# Side-chain changes in a minibinder against an ABM domain-containing protein

The target was an ABM domain-containing protein from Actinomycetes, and the sequence used may represent a single domain of it.

Target sequence: MNQPAPVIVMAILLPRPGSEDRVESALLKAVEATHAQDDGCELYAAHRRIKGKPGFVVIEKWSSGALLGAHASGPAFAALTSDLVDLLVEPMEVSVLQPLPAGDEKLGQL

Starting sequence of the 79-residue minibinder: SELKRAKADFFEFFADEISPSHFPVVGFAMAAFRKFLEGGKPEDFLRIYENVKEKVGSEDLARKFANHLLRITEIVRRQ

Computed backbone of the complex, before any changes:
């Protein structure tokens, strides 16, 4: 079978003080839009950091790098970037990761 | 279709050459590009190109990005 490998994405968002609710709202809108619009999305899940600096983390799984590219250049992500203008202390930090499955099939991968 | 192929080529270029650190730059650029497609002028497109070039720090990458978008523009506006 000649299928592309899946990719995992971690995005870290650090709201400016006082912008936490607006960032959360933008993220939840982006979650719904991504699930509805973006082919290849296998996971797109927003998380609030509960210790340390206030912030959010999005954990994502995409069927291929090309489908991640379609998402990143697509309207759901564009709307998120527009909604976040001036709300973050720094540009969101995005990491694209290769799975390293091990151990239990369910527990050792996303 | 011609548009589907142009988009596929763009997505392949994206996957191969766009760093994750530049995804927010691309997201913002694509929002502006969609507005440009609705009837923007050449100077609006030039502004998108210049912003990408400045923020990614690579004229070569910005030119490849812009060339893909111009190809898509030509196809879309031919209708």
């Amino acid at each position: 079978m000649n299928q592309p490998a899946p990719v995992i994405v971690m995005a870290i968002l650090l709201p400016r003080p006082g912008s936490e609710d607006r960032v959360e709202s933008a993220l939840l809108k982006a979650v719904e839009a991504t699930h509805a619009q973006d082919d290849g999305c296998e996971l797109y899940a927003a998380h609030r950091r509960i210790k340390g600096k206030p912030g959010f983390v999005v954990i994502e799984k995409w069927s291929s790098g090309a489908l991640l590219g379609a998402h990143a250049s697509g309207p759901a992500f564009a709307a998120l970037t527009s909604d976040l203008v001036d709300l973050l202390v720094e540009p969101m930090e995005v990491s694209v990761l290769q799975p390293l499955p091990a151990g239990d099939e369910k527990l050792g991968q996303l | 279709s011609e548009l589907k192929r142009a988009k596929a080529d763009f997505f392949e270029f994206f996957a191969d050459e766009i760093s994750p650190s530049h995804f927010p730059v691309v997201g913002f650029a694509m929002a502006a590009f969609r507005k440009f497609l609705e009837g923007g002028k050449p100077e609006d497109f030039l502004r998108i190109y210049e912003n990408v070039k400045e923020k990614v720090g690579s004229e070569d990458l910005a030119r490849k990005f812009a060339n893909h978008l111009l190809r898509i523009t030509e196809i879309v506006r031919r209708q």

The site ran along a largely helical stretch of the target from Gly65 to Ser82, rich in small residues but including Leu68 and Phe77. It extended to the loop residues Val85 and Met92 and the strand residues Val94 and Val96. The binder faced it with its first two helices.

All structures and binding effects were computed, and none has been tested by experiment. Each candidate carried one change and was compared with the template, the best design up to that point.

## F28L

F28L, in the binder's second helix, was predicted to boost binding. Phe28 had rested against target Val85 and made a backbone hydrogen bond to Thr81. Leu28 lacked that bond in this model and lay against target Thr81 and Ser82, suggesting that a smaller hydrophobic side chain fitted the helical surface better. The change was carried forward.

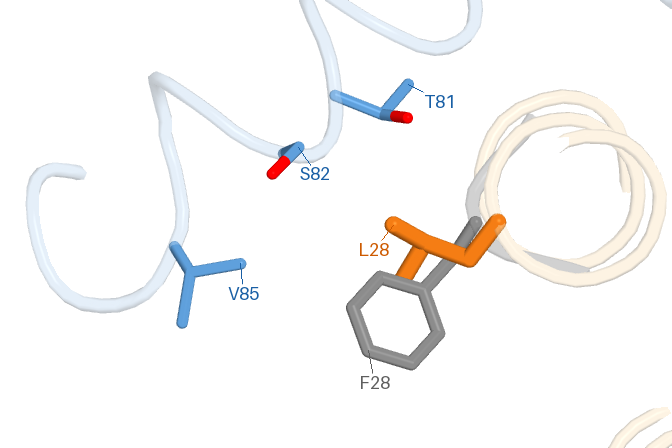
F28L is shown with target Thr81, Ser82 and Val85, with the old side chain in gray, the new one in orange and target residues in blue. In every panel, a dashed line is a polar contact in that particular model; a bond that most other predictions lack is treated as absent in the text.

## F14V

The calculation favored F14V, in the first helix. Phe14 had spanned target Gly69, Ala72 and Ser73, whereas Val14 reached only Gly69. Elsewhere, binder Leu28 gained a backbone hydrogen bond to target Thr81, and binder Phe23 lost contact with target Val94 and Val96. Removing the ring may have let the binder settle differently. This candidate became the template.

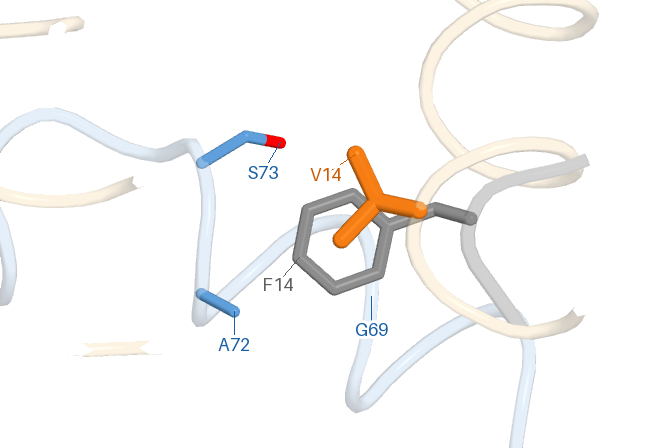
F14V is shown beside target Gly69, Ala72 and Ser73.

## F23R

F23R, in the second helix, gave a large predicted loss. Phe23 had nestled among target Leu68, Ala72 and Phe77, and the arginine variant could not be placed reliably on the target. A charged group probably suited this nonpolar patch poorly. The template kept Phe23.

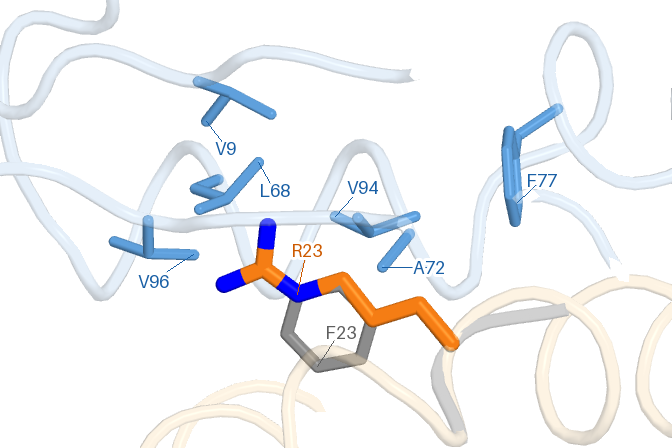
F23R is overlaid on the template's pose, with target Val9, Leu68, Ala72, Phe77, Val94 and Val96.

## F11Y

F11Y, in the first helix, left predicted binding essentially unchanged. Phe11 had contacted target Ala70, and Tyr11 kept that contact while also reaching Ser73. The added hydroxyl group brought no evident advantage, and the change was not adopted.

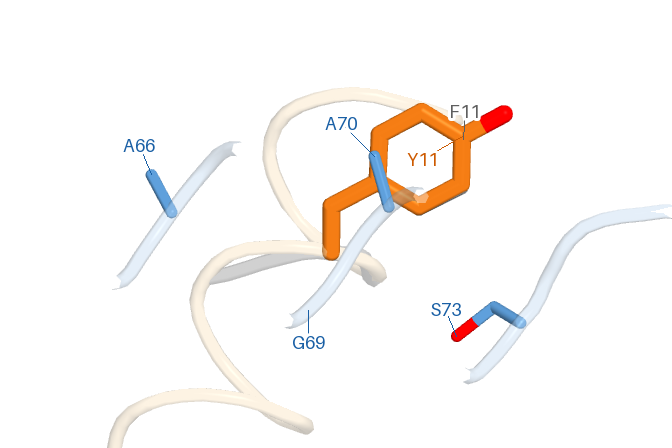
F11Y is shown with target Ala66, Gly69, Ala70 and Ser73.

## F23G

F23G was predicted to diminish binding greatly. Glycine removed the entire side chain that had met target Leu68, Ala72 and Phe77, and no dependable bound arrangement emerged. Lost hydrophobic packing was a likely cause, perhaps compounded by glycine's tendency to loosen helices. The template stood.

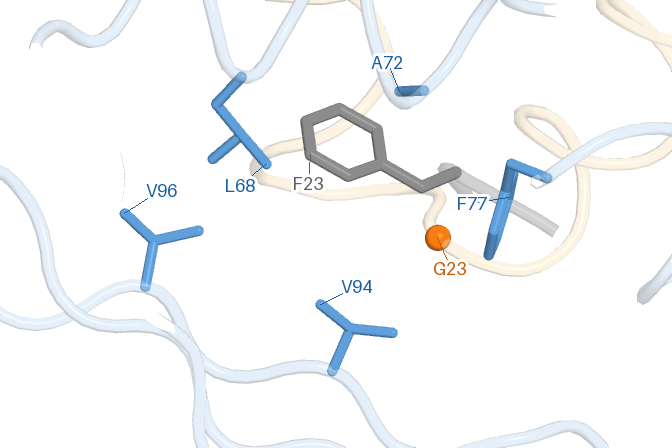
F23G is superimposed on the template's pose, with target Leu68, Ala72, Phe77, Val94 and Val96.

## S21F

The calculation disfavored S21F, in the second helix. Ser21 had only grazed target Val94, and the much larger Phe21 did no more. Meanwhile, binder Pro20 lost its contact with target Val94, as did binder Val26 with target Ser73. The ring apparently disturbed nearby packing without adding any, and Ser21 was retained.

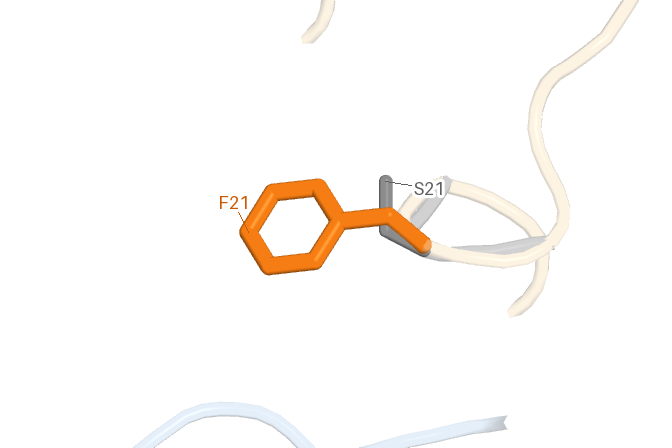
S21F is shown with no target residue near enough to be drawn.

## F23V

A large predicted loss followed F23V. In place of the ring's contacts with target Leu68, Ala72 and Phe77, the model offered only an uncertain placement of the binder. Valine is nonpolar but short and branched, so hydrophobic character alone seemed insufficient here. The change was discarded.

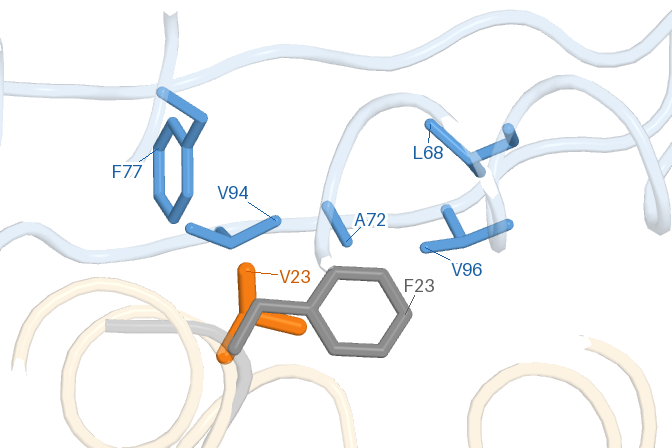
F23V is shown with target Leu68, Ala72, Phe77, Val94 and Val96.

## F23Y

F23Y was about neutral in the calculation. Tyr23 met target Leu68, Ala72 and Phe77 just as Phe23 had. Set beside the arginine, glycine and valine results, this suggested that the patch needed the size and flat shape of an aromatic ring. Phe23 stayed in the template.

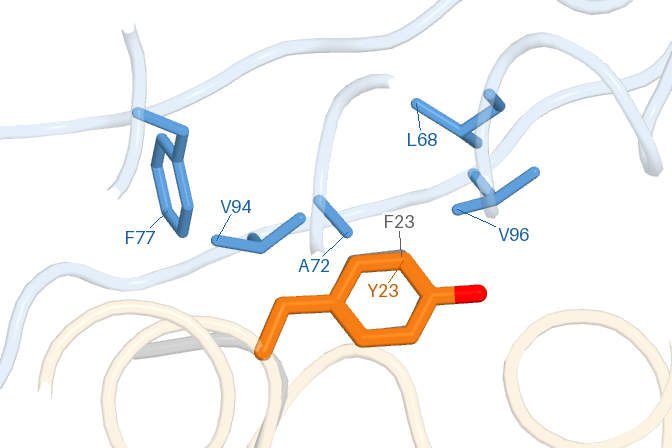
F23Y is shown among target Leu68, Ala72, Phe77, Val94 and Val96.

## R34L

R34L, in the second helix, produced a predicted gain. Arg34 had donated a hydrogen bond to the backbone of target Ser73 and lain along Gly74 and Pro75. Leu34 kept only the Pro75 contact. A compact nonpolar side chain against the proline ring may have been worth more than a hydrogen bond from a flexible, strongly hydrated arginine. Leu34 joined Val14 and Leu28 in the template.

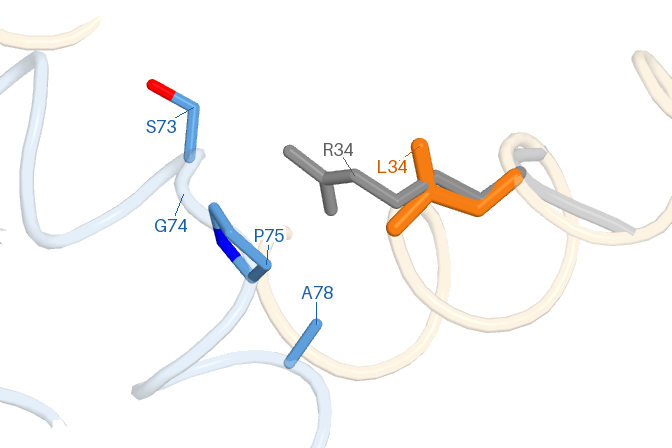
R34L is shown with target Ser73, Gly74, Pro75 and Ala78.

## A31V

A31V, in the second helix, was strongly disfavored by the calculation. Both Ala31 and Val31 touched target Ala78, but binder Gly27 lost its backbone hydrogen bond to target Thr81, and binder Leu34 came away from target Pro75. The added bulk probably held the facing helices apart. Ala31 was kept.

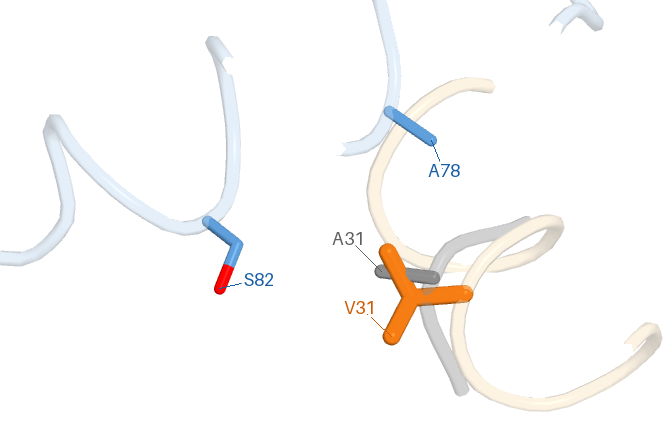
A31V is shown beside target Ala78 and Ser82.

## F23K

F23K was predicted to diminish binding sharply. With lysine replacing the ring that had engaged target Leu68, Ala72 and Phe77, the complex could not be modeled with confidence. As with arginine, a long charged side chain appeared to be no substitute for an aromatic one. The template was unchanged.

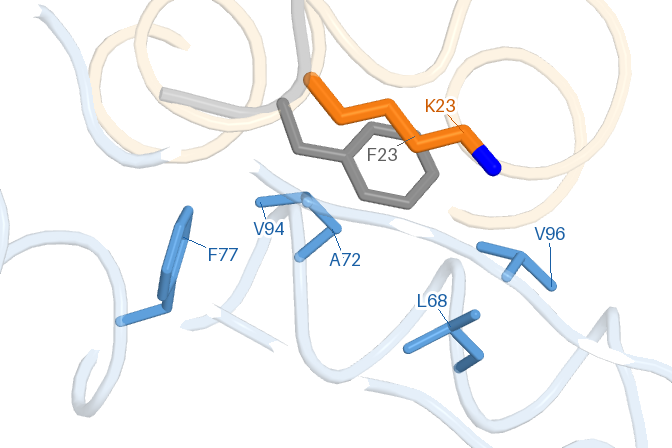
F23K is laid onto the template's pose, with target Leu68, Ala72, Phe77, Val94 and Val96.

## L28D

L28D resulted in a large predicted loss. Leu28 had both packed against target Thr81 and formed a backbone hydrogen bond to it. Asp28 kept that bond and exchanged the packing for a further hydrogen bond to Thr81. The new bond probably could not repay the lost nonpolar contact and the cost of partly dehydrating a carboxylate. Leu28 remained.

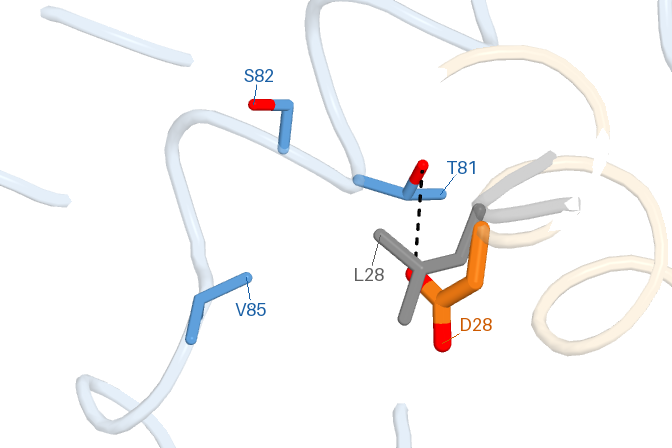
L28D is shown with target Thr81, Ser82 and Val85.

## P24V

The calculation strongly disfavored P24V, in the second helix. Pro24 had sat against target Met92, while Val24 merely brushed Phe77, Thr81 and Met92. Proline may have supplied both a close fit and a backbone constraint that positioned neighboring binder Phe23. The change was not kept.

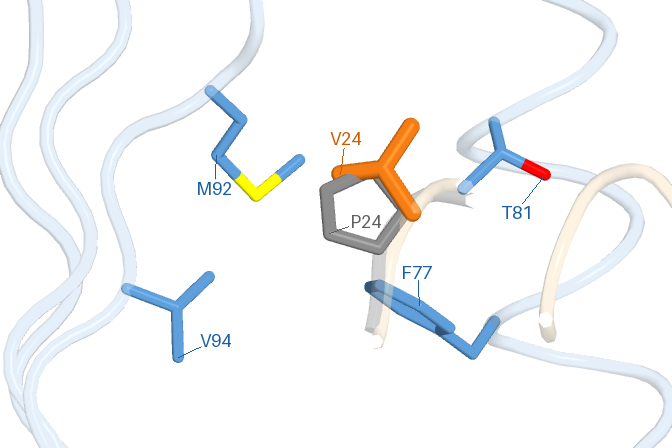
P24V is shown with target Phe77, Thr81, Met92 and Val94.

## A31P

A31P was predicted to diminish binding by a wide margin. Pro31 preserved the contact with target Ala78, and binder Val14, Ala15 and Pro24 picked up contacts with target Gly69, Gly65 and Phe77, respectively. However, binder Gly27 and Leu28 lost their backbone hydrogen bonds to target Thr81, and binder Phe11 left target Ser73. Proline, which lacks an amide hydrogen, probably distorted the helix here. The template retained Ala31.

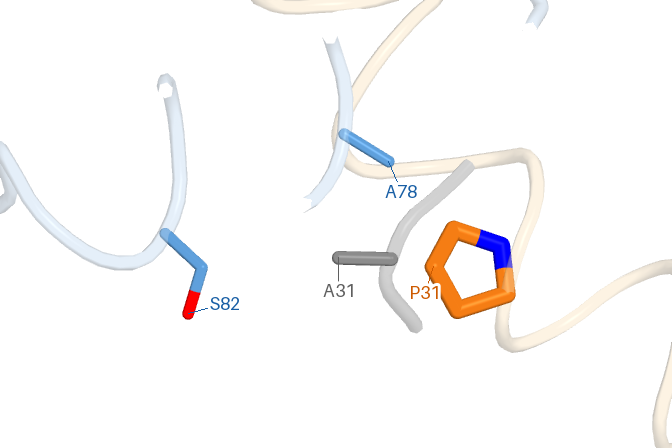
A31P is shown next to target Ala78 and Ser82.

## F11A

F11A gave a large predicted gain. In this template Phe11 had contacted target Ala70 and Ser73, whereas Ala11 touched only Ala70. The contacts alone did not explain the size of the effect. Since tyrosine had been neutral, either ring may have been too bulky for an easy approach to the target helix. Ala11 was carried forward.

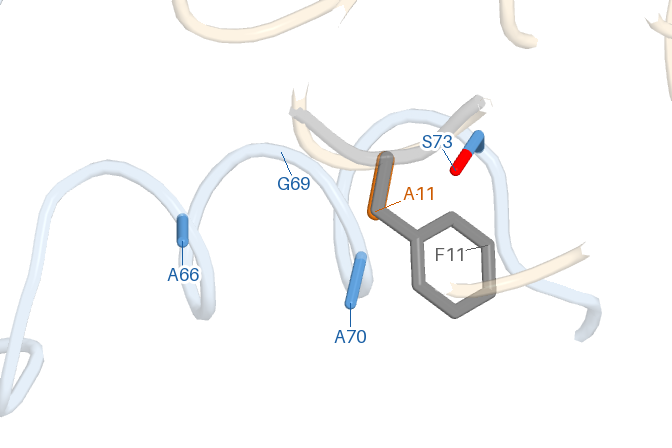
F11A is shown with target Ala66, Gly69, Ala70 and Ser73.

## F23Y alongside Ala11 and Leu34

F23Y, repeated on the updated template, again made little difference to predicted binding. Either ring lay against target Leu68, Ala72 and Phe77, so the hydroxyl group seemed to be tolerated without being useful. Phe23 was retained.

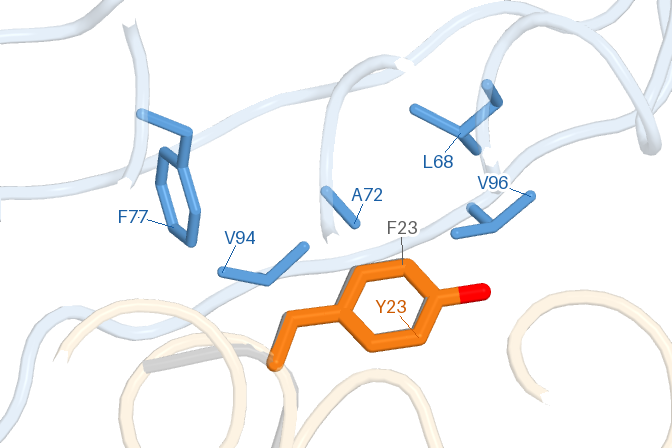
F23Y is shown with target Leu68, Ala72, Phe77, Val94 and Val96.

## A31I

A31I led to a large predicted loss. Ile31 kept alanine's contact with target Ala78 and added Ser82, while binder Pro24 gained contact with target Met92. As with valine, however, the backbone hydrogen bond from binder Gly27 to target Thr81 disappeared, and binder Leu34 parted from target Pro75. A larger side chain again seemed to act as a wedge, and the change was rejected.

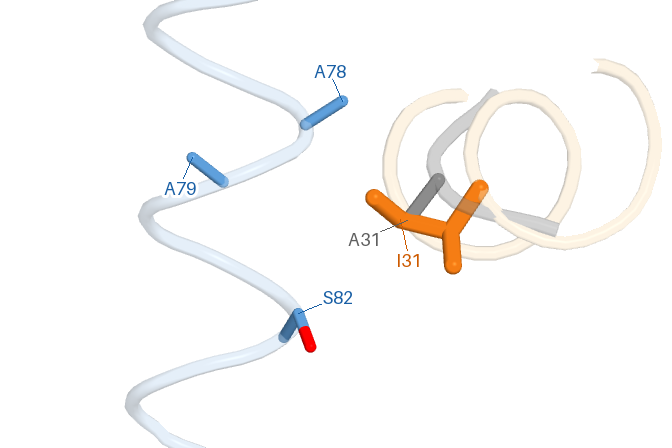
A31I is shown with target Ala78, Ala79 and Ser82.

## F11A, F14V, F28L and R34L combined

The best design overall was the F11A candidate, which also carried F28L, F14V and R34L. The calculation favored it strongly over the starting design, and its interface was modeled with confidence.

Final sequence: SELKRAKADFAEFVADEISPSHFPVVGLAMAAFLKFLEGGKPEDFLRIYENVKEKVGSEDLARKFANHLLRITEIVRRQ

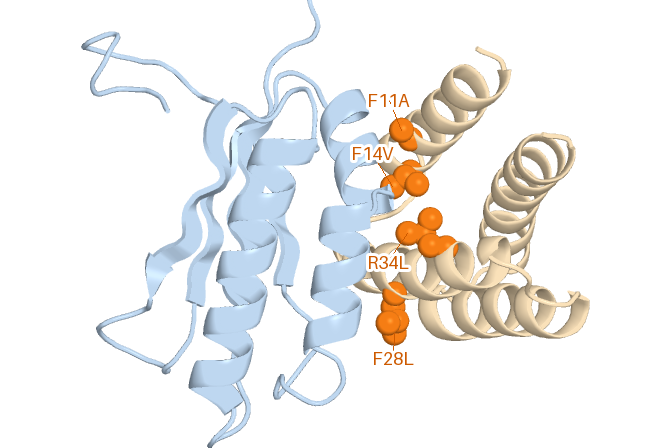
The final complex is shown with the target in pale blue, the binder in pale orange and the side chains that differ from the start as orange spheres.

In this model the binder's second helix carried most of the interface. Its Phe23 occupied the patch formed by target Leu68, Ala72 and Phe77, where the predictions favored an aromatic ring, either phenylalanine or tyrosine. Binder Pro20 and Pro24 lay against the target strand at Val94, and proline was much preferred to valine at position 24. Binder Phe10, Val26 and Met30 gathered around target Ser73 but were not varied.

Along the target's helical surface, the predictions favored compact nonpolar side chains on the binder: alanine at 11, valine at 14, and leucine at 28 and 34. They also favored keeping alanine at 31, opposite target Ala78, in an arrangement that let the backbone of binder Gly27 and Leu28 hydrogen-bond to target Thr81.

The predictions argued against small or charged residues at binder position 23, aspartate at 28, phenylalanine at 21, and branched residues or proline at 31. Additional contacts or side-chain hydrogen bonds did not by themselves signal a predicted gain. The favored binder had one aromatic anchor in the hydrophobic patch, surrounded by side chains small enough to let the helices lie close together.